# A nanobody against a pyridoxamine 5'-phosphate oxidase domain protein

Our target was a pyridoxamine 5'-phosphate oxidase N-terminal domain-containing protein from a Deltaproteobacteria bacterium. The site was mostly loops, with a little helix and strand. Every structure and outcome here was computed, and none was checked by experiment.

Target sequence: MVKLTQEMKDLVGRAEVAKVLATINPDGTPNVGPKMSTHVLDDGSLAYAEVTAKHHYENVKRDPRVAIAVVDWAGRAGFRFIGEAEIHESGELYDLEASRLPPEWKPRAAVRVKVSEVHSLSGPQAGERIL

Starting nanobody, numbered sequentially along the chain: QVQLQESGGGLVQAGGSLRLSCAASGTFFIFSLSGWYRQAPGKQREWVAGILGFDGTRYADFVKGRFTISRDNAKNTVFLQMNSLKPEDTAVYYCNRYILSGKNETNPWGKGTQVTVSS

The predicted pose of the binder on its target:
Amino acid sequence: MVKLTQEMKDLVGRAEVAKVLATINPDGTPNVGPKMSTHVLDDGSLAYAEVTAKHHYENVKRDPRVAIAVVDWAGRAGFRFIGEAEIHESGELYDLEASRLPPEWKPRAAVRVKVSEVHSLSGPQAGERIL
Amino acid sequence: QVQLQESGGGLVQAGGSLRLSCAASGTFFIFSLSGWYRQAPGKQREWVAGILGFDGTRYADFVKGRFTISRDNAKNTVFLQMNSLKPEDTAVYYCNRYILSGKNETNPWGKGTQVTVSS
Repeated sequence: MVKLTQEMKDLVGRAEVAKVLATINPDGTPNVGPKMSTHVLDDGSLAYAEVTAKHHYENVKRDPRVAIAVVDWAGRAGFRFIGEAEIHESGELYDLEASRLPPEWKPRAAVRVKVSEVHSLSGPQAGERIL
Repeated sequence: QVQLQESGGGLVQAGGSLRLSCAASGTFFIFSLSGWYRQAPGKQREWVAGILGFDGTRYADFVKGRFTISRDNAKNTVFLQMNSLKPEDTAVYYCNRYILSGKNETNPWGKGTQVTVSS
């Protein structure tokens, strides 16, 4: 696992910043869509809630490899986080993610992403692995 | 902060229809959880319907297929189509929005829009 920089953590924590999850479909094609609940869990992990628990949830159960792109269009900043997902259907992480949602939107699961690589999406290092 | 404005309420007879609107100004609407709530006199505010990004819609059990929540992203507006209205649907209807990223913030409640269903 990598150690996320403060710049990375700050960008992920901004509400207006787009967060997009990529997972692997059964046929190997990518599934890509927004996961706006994505936030920093600790120095090496991100987390998000699975509320409707459709394709992303089923994909991660089968194949834990994921990518998360975090992009601030206005500020021209971005990172791509590469890692492996862990599904939590109960316990501390689950309770944390449930507490971040209105009561009527109880999640099916909480997902921890253990980050192994970070790539820059902006500036002079755009496209490069930086961790 | 997003500013929300409810409209479209009114007086209708039982069995009638109304379409409520929740117009928002400010940041990206599709990246939040939007919902409709209602409060009848002397009762607690209760959730009616919600829409989360592109992940889908949910409805309170009492809706039973009579209401449909939808979104027009170009107008930054959420709608509640209410059909087959009953007198028990009489309430002030509110919209609200949760910002799911980082802070778990909701917008302040607006004035709402009154729906009155006569028997």

In the starting model, the binder's CDR1 reached the target's P34, M36, P102 and W105. CDR2 lay against V51 and W105, CDR3 met A15, S37, R100 and P102, and the framework contacted E104. Each set of changes was made to the working design, meaning the best binder so far, and compared with it.

## The CDR loops across the site

We began with L33->Y, D55->I and S101->L: no predicted change in binding. Y33 kept leucine's contacts with the target's P102 and W105, while I55 gained packing on V51 and W105. The binder's L101 reached beyond the target's A15 to M36, S37 and R100. Losses elsewhere, including hydrogen bonds to E104 and V51, may have cancelled these gains, and the start remained the working design.

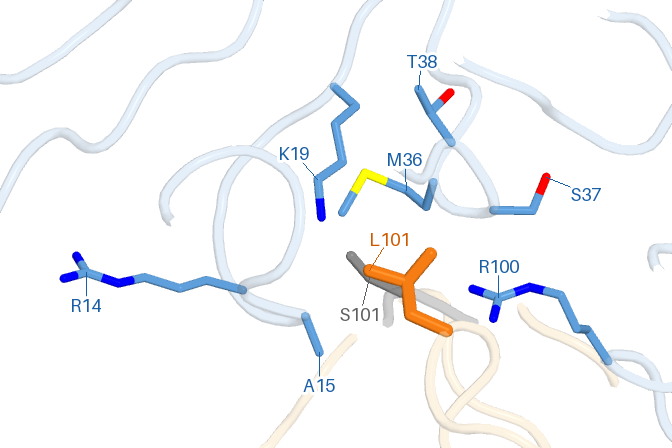
S101->L near the target's A15, M36, S37 and R100, with the old side chain gray, the new one orange and target residues blue. Only one of the repeated predictions is pictured each time, with dashes for its possible hydrogen bonds; the description keeps to bonds found in a majority of the models.

With F31->R and S101->E, the predicted hold on the target loosened. F31 had rested on the target's P34 and M36, and S101 on A15. The model could not place the new binder reliably, but putting charges against these nonpolar residues plausibly cost it.

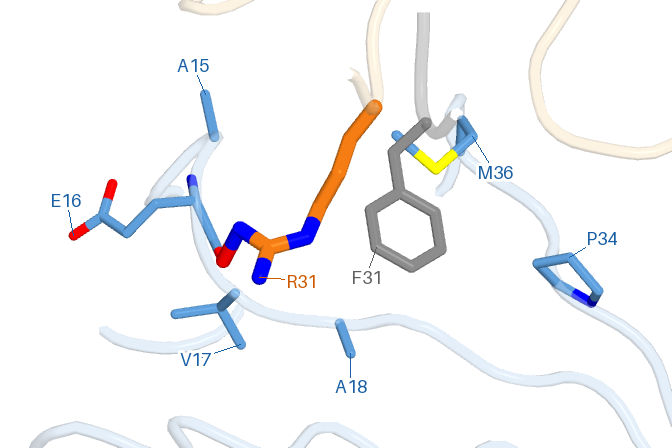
F31->R beside the target's P34 and M36.

As long as L33->G, L52->G and G56->D were included, the binder was expected to underperform the working design badly. Both leucines had leaned on the target's W105, which G56 only grazed. No dependable pose emerged. Stripping away two hydrophobic side chains and adding a charge probably left that ring poorly covered.

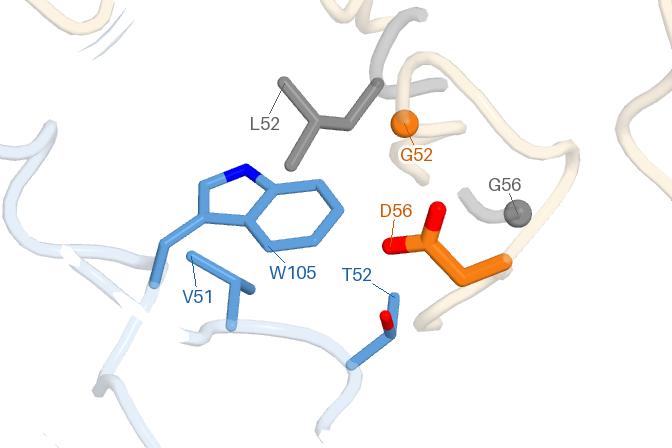
L52->G and G56->D near the target's V51, T52 and W105.

## Facing the target's R100 to W105 stretch

Next came R58->K and Y98->H: essentially the same predicted binding. K58 stayed on the target's W105 but lacked arginine's hydrogen bond to the V51 backbone. H98 kept the contact with P102 and bonded to the R100 backbone. The trade appeared even, and the pair was set aside.

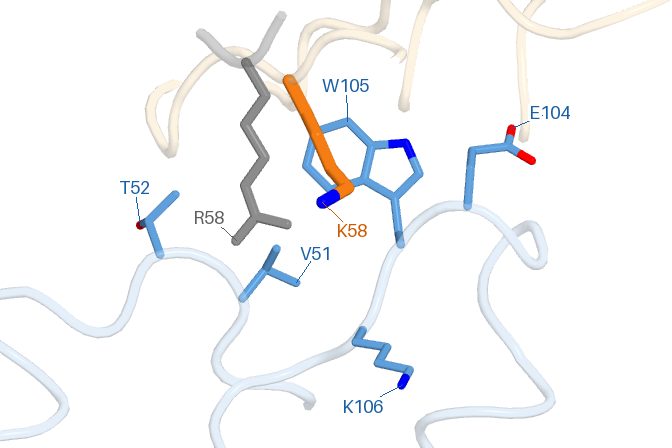
R58->K among the target's V51, E104, W105 and K106.

With R58->Y and S101->L, the modelled grip weakened sharply, and no credible pose remained. R58 had combined packing on the target's W105 with a backbone hydrogen bond, which a stiff aromatic ring might struggle to reproduce. Leucine at 101 had been tolerated in the first design, pointing suspicion toward the tyrosine, though neither change was tested alone.

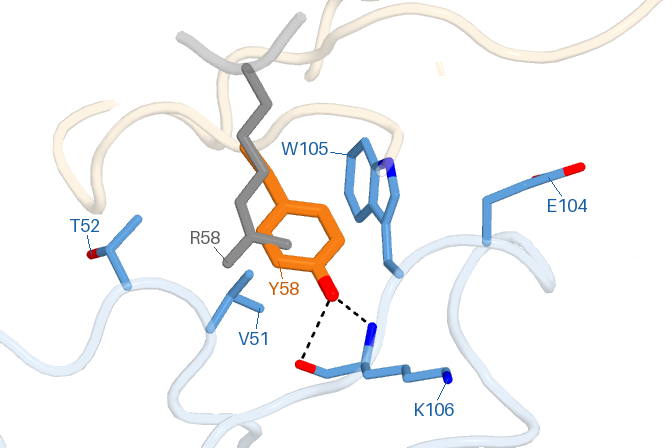
R58->Y near the target's V51, E104 and W105.

Carrying I51->V and Y98->Q, the binder was predicted to track the working design closely. Its residue 51 only brushed the target's W105 either way, and Q98 kept little of tyrosine's contact with P102. The binder's Y37 lost its bond to E104, while its D55 gained a backbone bond to T52, perhaps compensating. The start stayed in place.

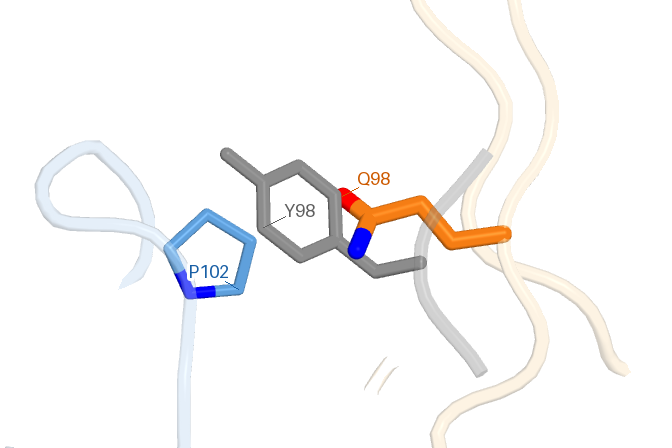
Y98->Q beside the target's P102.

Then F28->G, L52->W and R58->K: again no shift in predicted binding, and nothing kept. Position 28 had no lasting target contact before or after. W52 covered the target's V51 and W105 as leucine had, suggesting room for a larger hydrophobic group. K58 stayed on W105 and bonded to the backbone of E104 instead of V51.

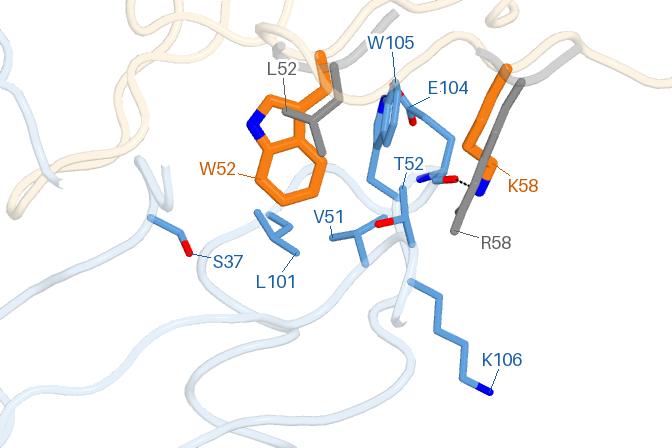
R58->K and L52->W around the target's V51, E104 and W105.

With L33->I, I99->A and N104->Y, the predicted hold tightened, and this became the working design. I33 preserved the packing on the target's P102 and W105, while A99 gave up the contact with A15. Where asparagine had met only R100, Y104 lay along the target's R100, L101, P102 and P103 and made a backbone-to-backbone hydrogen bond with R100.

Aromatic rings sit well against prolines, so Y104 seemed the likeliest contributor, although it was not isolated. The binder's D55 also gained a salt bridge to the target's K54, and its L100 reached M36.

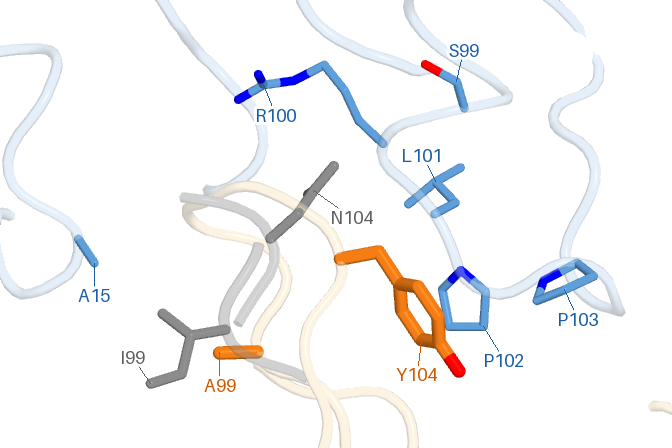
N104->Y and I99->A with the target's A15 and S99 through P103.

With R58->Y and K103->D included, the binder was expected to fall far behind the working design, and its pose became uncertain. R58 had by now been bonding to the backbone of the target's E104 and K106, whereas K103 scarcely met R100. This second large drop involving Y58 suggested that the position needed a flexible hydrogen-bond donor.

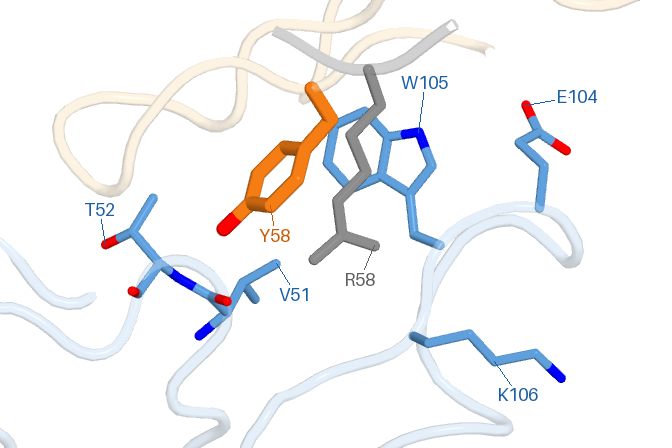
R58->Y near the target's E104, W105 and K106.

G50->A and Y98->F followed: a worse predicted binder. A50 turned a glancing contact with the target's W105 into packing, and F98 added W105 to its contact with P102. However, the binder's I33 left P102 and the salt bridge to the target's K54 disappeared. Extra contact around the tryptophan may have displaced neighbours that already fitted.

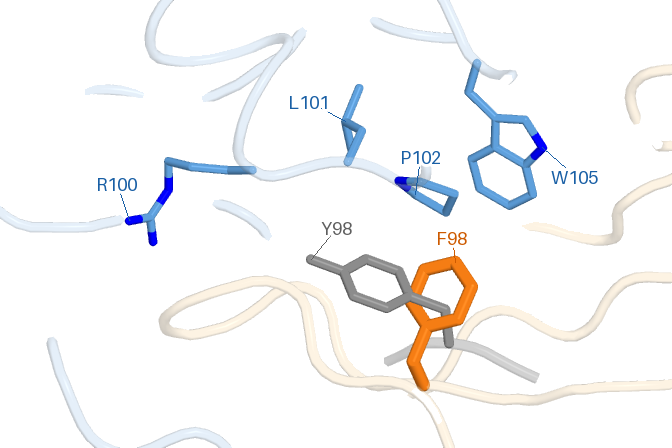
Y98->F near the target's P102 and W105.

## CDR2 and CDR3 on either side of the site

With I51->N and D55->L, the computed hold slackened. N51 lost isoleucine's faint contact with the target's W105, and L55 exchanged the salt bridge to K54 for packing on V51. The binder's I33 came off W105 and its L52 off V51. Those losses apparently outweighed new contacts with the target's P34 and K19.

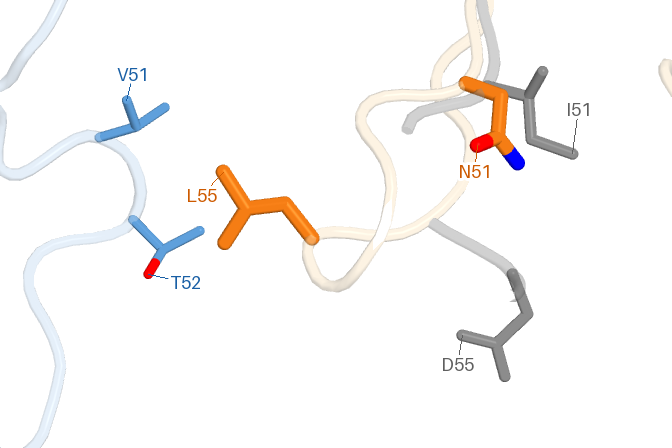
D55->L and I51->N near the target's V51 and T52, with the old binder laid onto the new pose.

Given R58->K and S101->G, the binder was expected to keep pace with the working design, which stayed unchanged. K58 retained the target's W105 and the backbone bond to E104, though not the one to K106. G101 replaced serine's contacts at A15 with a backbone-to-backbone bond to M36, so the serine side chain looked dispensable.

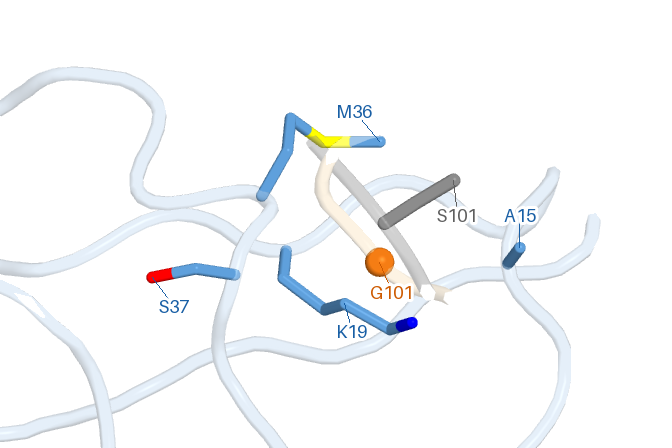
S101->G among the target's A15, K19, M36 and S37.

Next were I51->T, Y98->M and S101->L: a much worse predicted binder, with no trustworthy pose. The original residues had brushed the target's W105, rested on P102 and bonded to the A15 backbone, respectively. Each position had tolerated substitution earlier, and the contacts did not explain a drop this large.

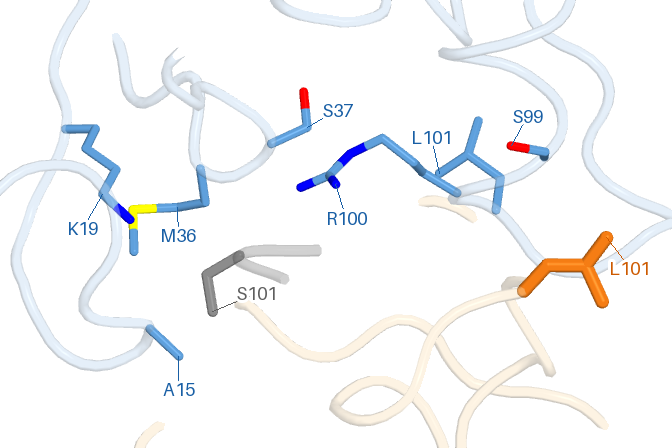
S101->L near the target's A15, M36 and S37, with the variant laid onto the earlier design's pose.

With F31->Y and L52->I, the predicted hold was about the same, and neither change was kept. Y31 sat on the target's P34 and M36 just as phenylalanine had. I52 retained V51 and W105 but lost T52, and the salt bridge to K54 also went. Similar side chains seemed able to do the same packing job.

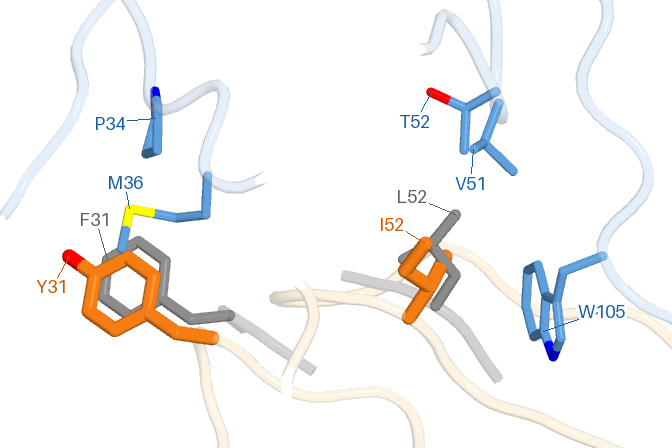
L52->I and F31->Y with the target's P34, M36, V51, T52 and W105.

As long as G56->I and G102->Q were included, the binder was predicted to outbind the working design, which it replaced. Both glycines had made only marginal contact. Now I56 settled against the target's T52 and W105, Q102 reached A15, and the binder's K103 packed on R100. Filling these gaps apparently outweighed losing the salt bridge to K54, though the credit could not be divided.

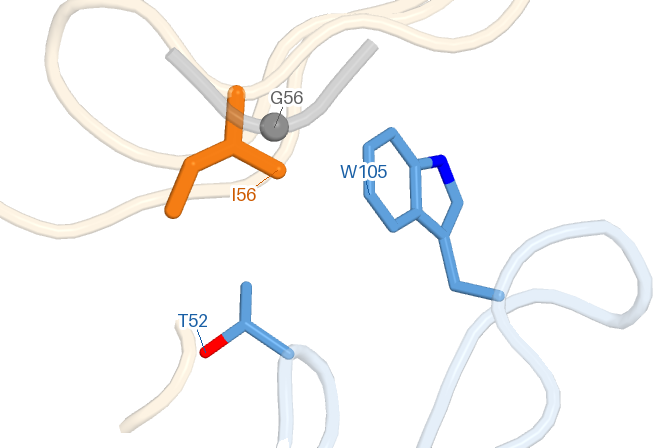
G56->I beside the target's T52 and W105.

## CDR3 and binder position 58

R58->K and Y98->H then returned: a better predicted binder, and the new working design. K58 kept arginine's packing on the target's W105 and its bond to the E104 backbone. H98 stayed on P102 and added a bond to the R100 backbone. The gain came even though the binder's K103 now lay close to the like charge of the target's R100.

This pair had made no difference in the starting nanobody. Here lysine preserved arginine's hydrogen bond, so histidine's new one may have counted as a net gain.

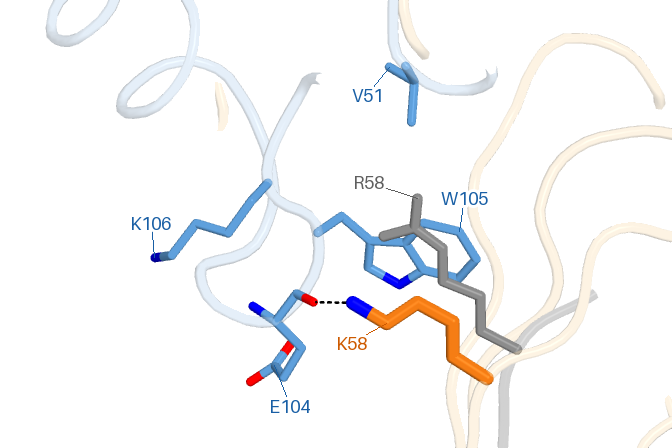
R58->K near the target's V51, E104, W105 and K106.

With S101->K and Y104->K, the predicted hold loosened greatly, and both changes were dropped. K101 still touched the target's A15 but lost serine's hydrogen bond. K104 kept none of tyrosine's contacts from R100 to P103, and the binder's Q102 and K103 also came away. Losing the ring while adding positive charge near the target's R100 probably unseated CDR3.

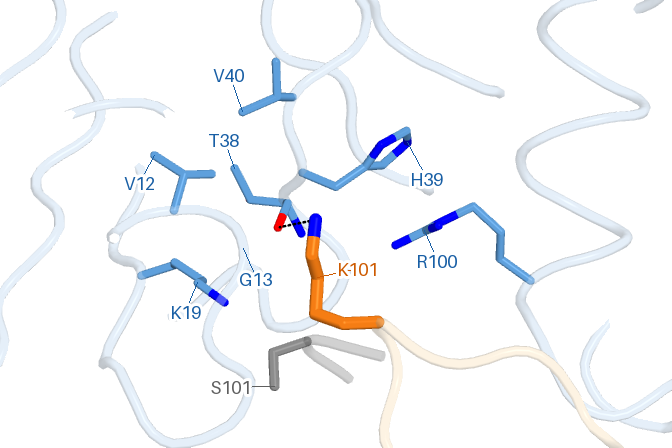
S101->K near the target's K19, T38 and R100, with the old binder laid onto the new pose.

## What this target wants

The best design overall carried L33->I, G56->I, R58->K, Y98->H, I99->A, G102->Q and N104->Y. It was predicted to bind far better than the start, with moderate confidence in the modelled interface.

Final sequence: QVQLQESGGGLVQAGGSLRLSCAASGTFFIFSISGWYRQAPGKQREWVAGILGFDITKYADFVKGRFTISRDNAKNTVFLQMNSLKPEDTAVYYCNRHALSQKYETNPWGKGTQVTVSS

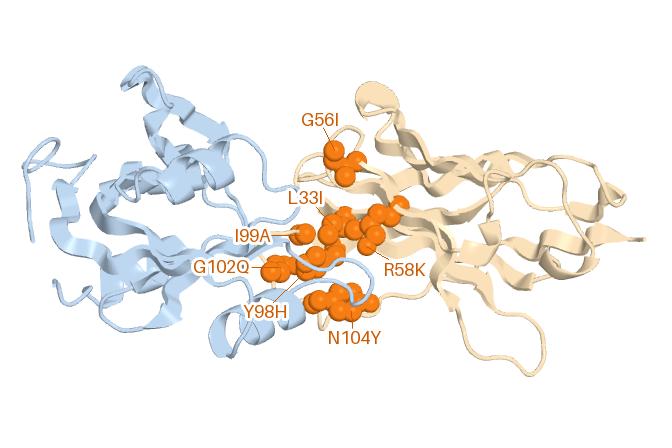
The final complex, with the target pale blue, the binder pale orange and side chains that differ from the start as orange spheres.

The predictions favored hydrophobic side chains at binder positions 33, 52 and 56 around the target's W105, and an aromatic at 31 against P34 and M36. At 58 they favored lysine or arginine, able to lie on W105 while bonding to nearby backbone. The framework's Y37 and W47, never varied, met the target's E104.

In CDR3, they favored tyrosine at 104 along the target's R100 to P103, histidine at 98 between P102 and the R100 backbone, and glutamine at 102 against A15. Serine or glycine served at 101, where leucine gave mixed results.

The predictions argued against tyrosine at 58, glycines at 33 and 52, and charges at 31, 101 or 104. Because changes always came in groups, these preferences remained inferences, and a combination that did nothing in one background could still help in another.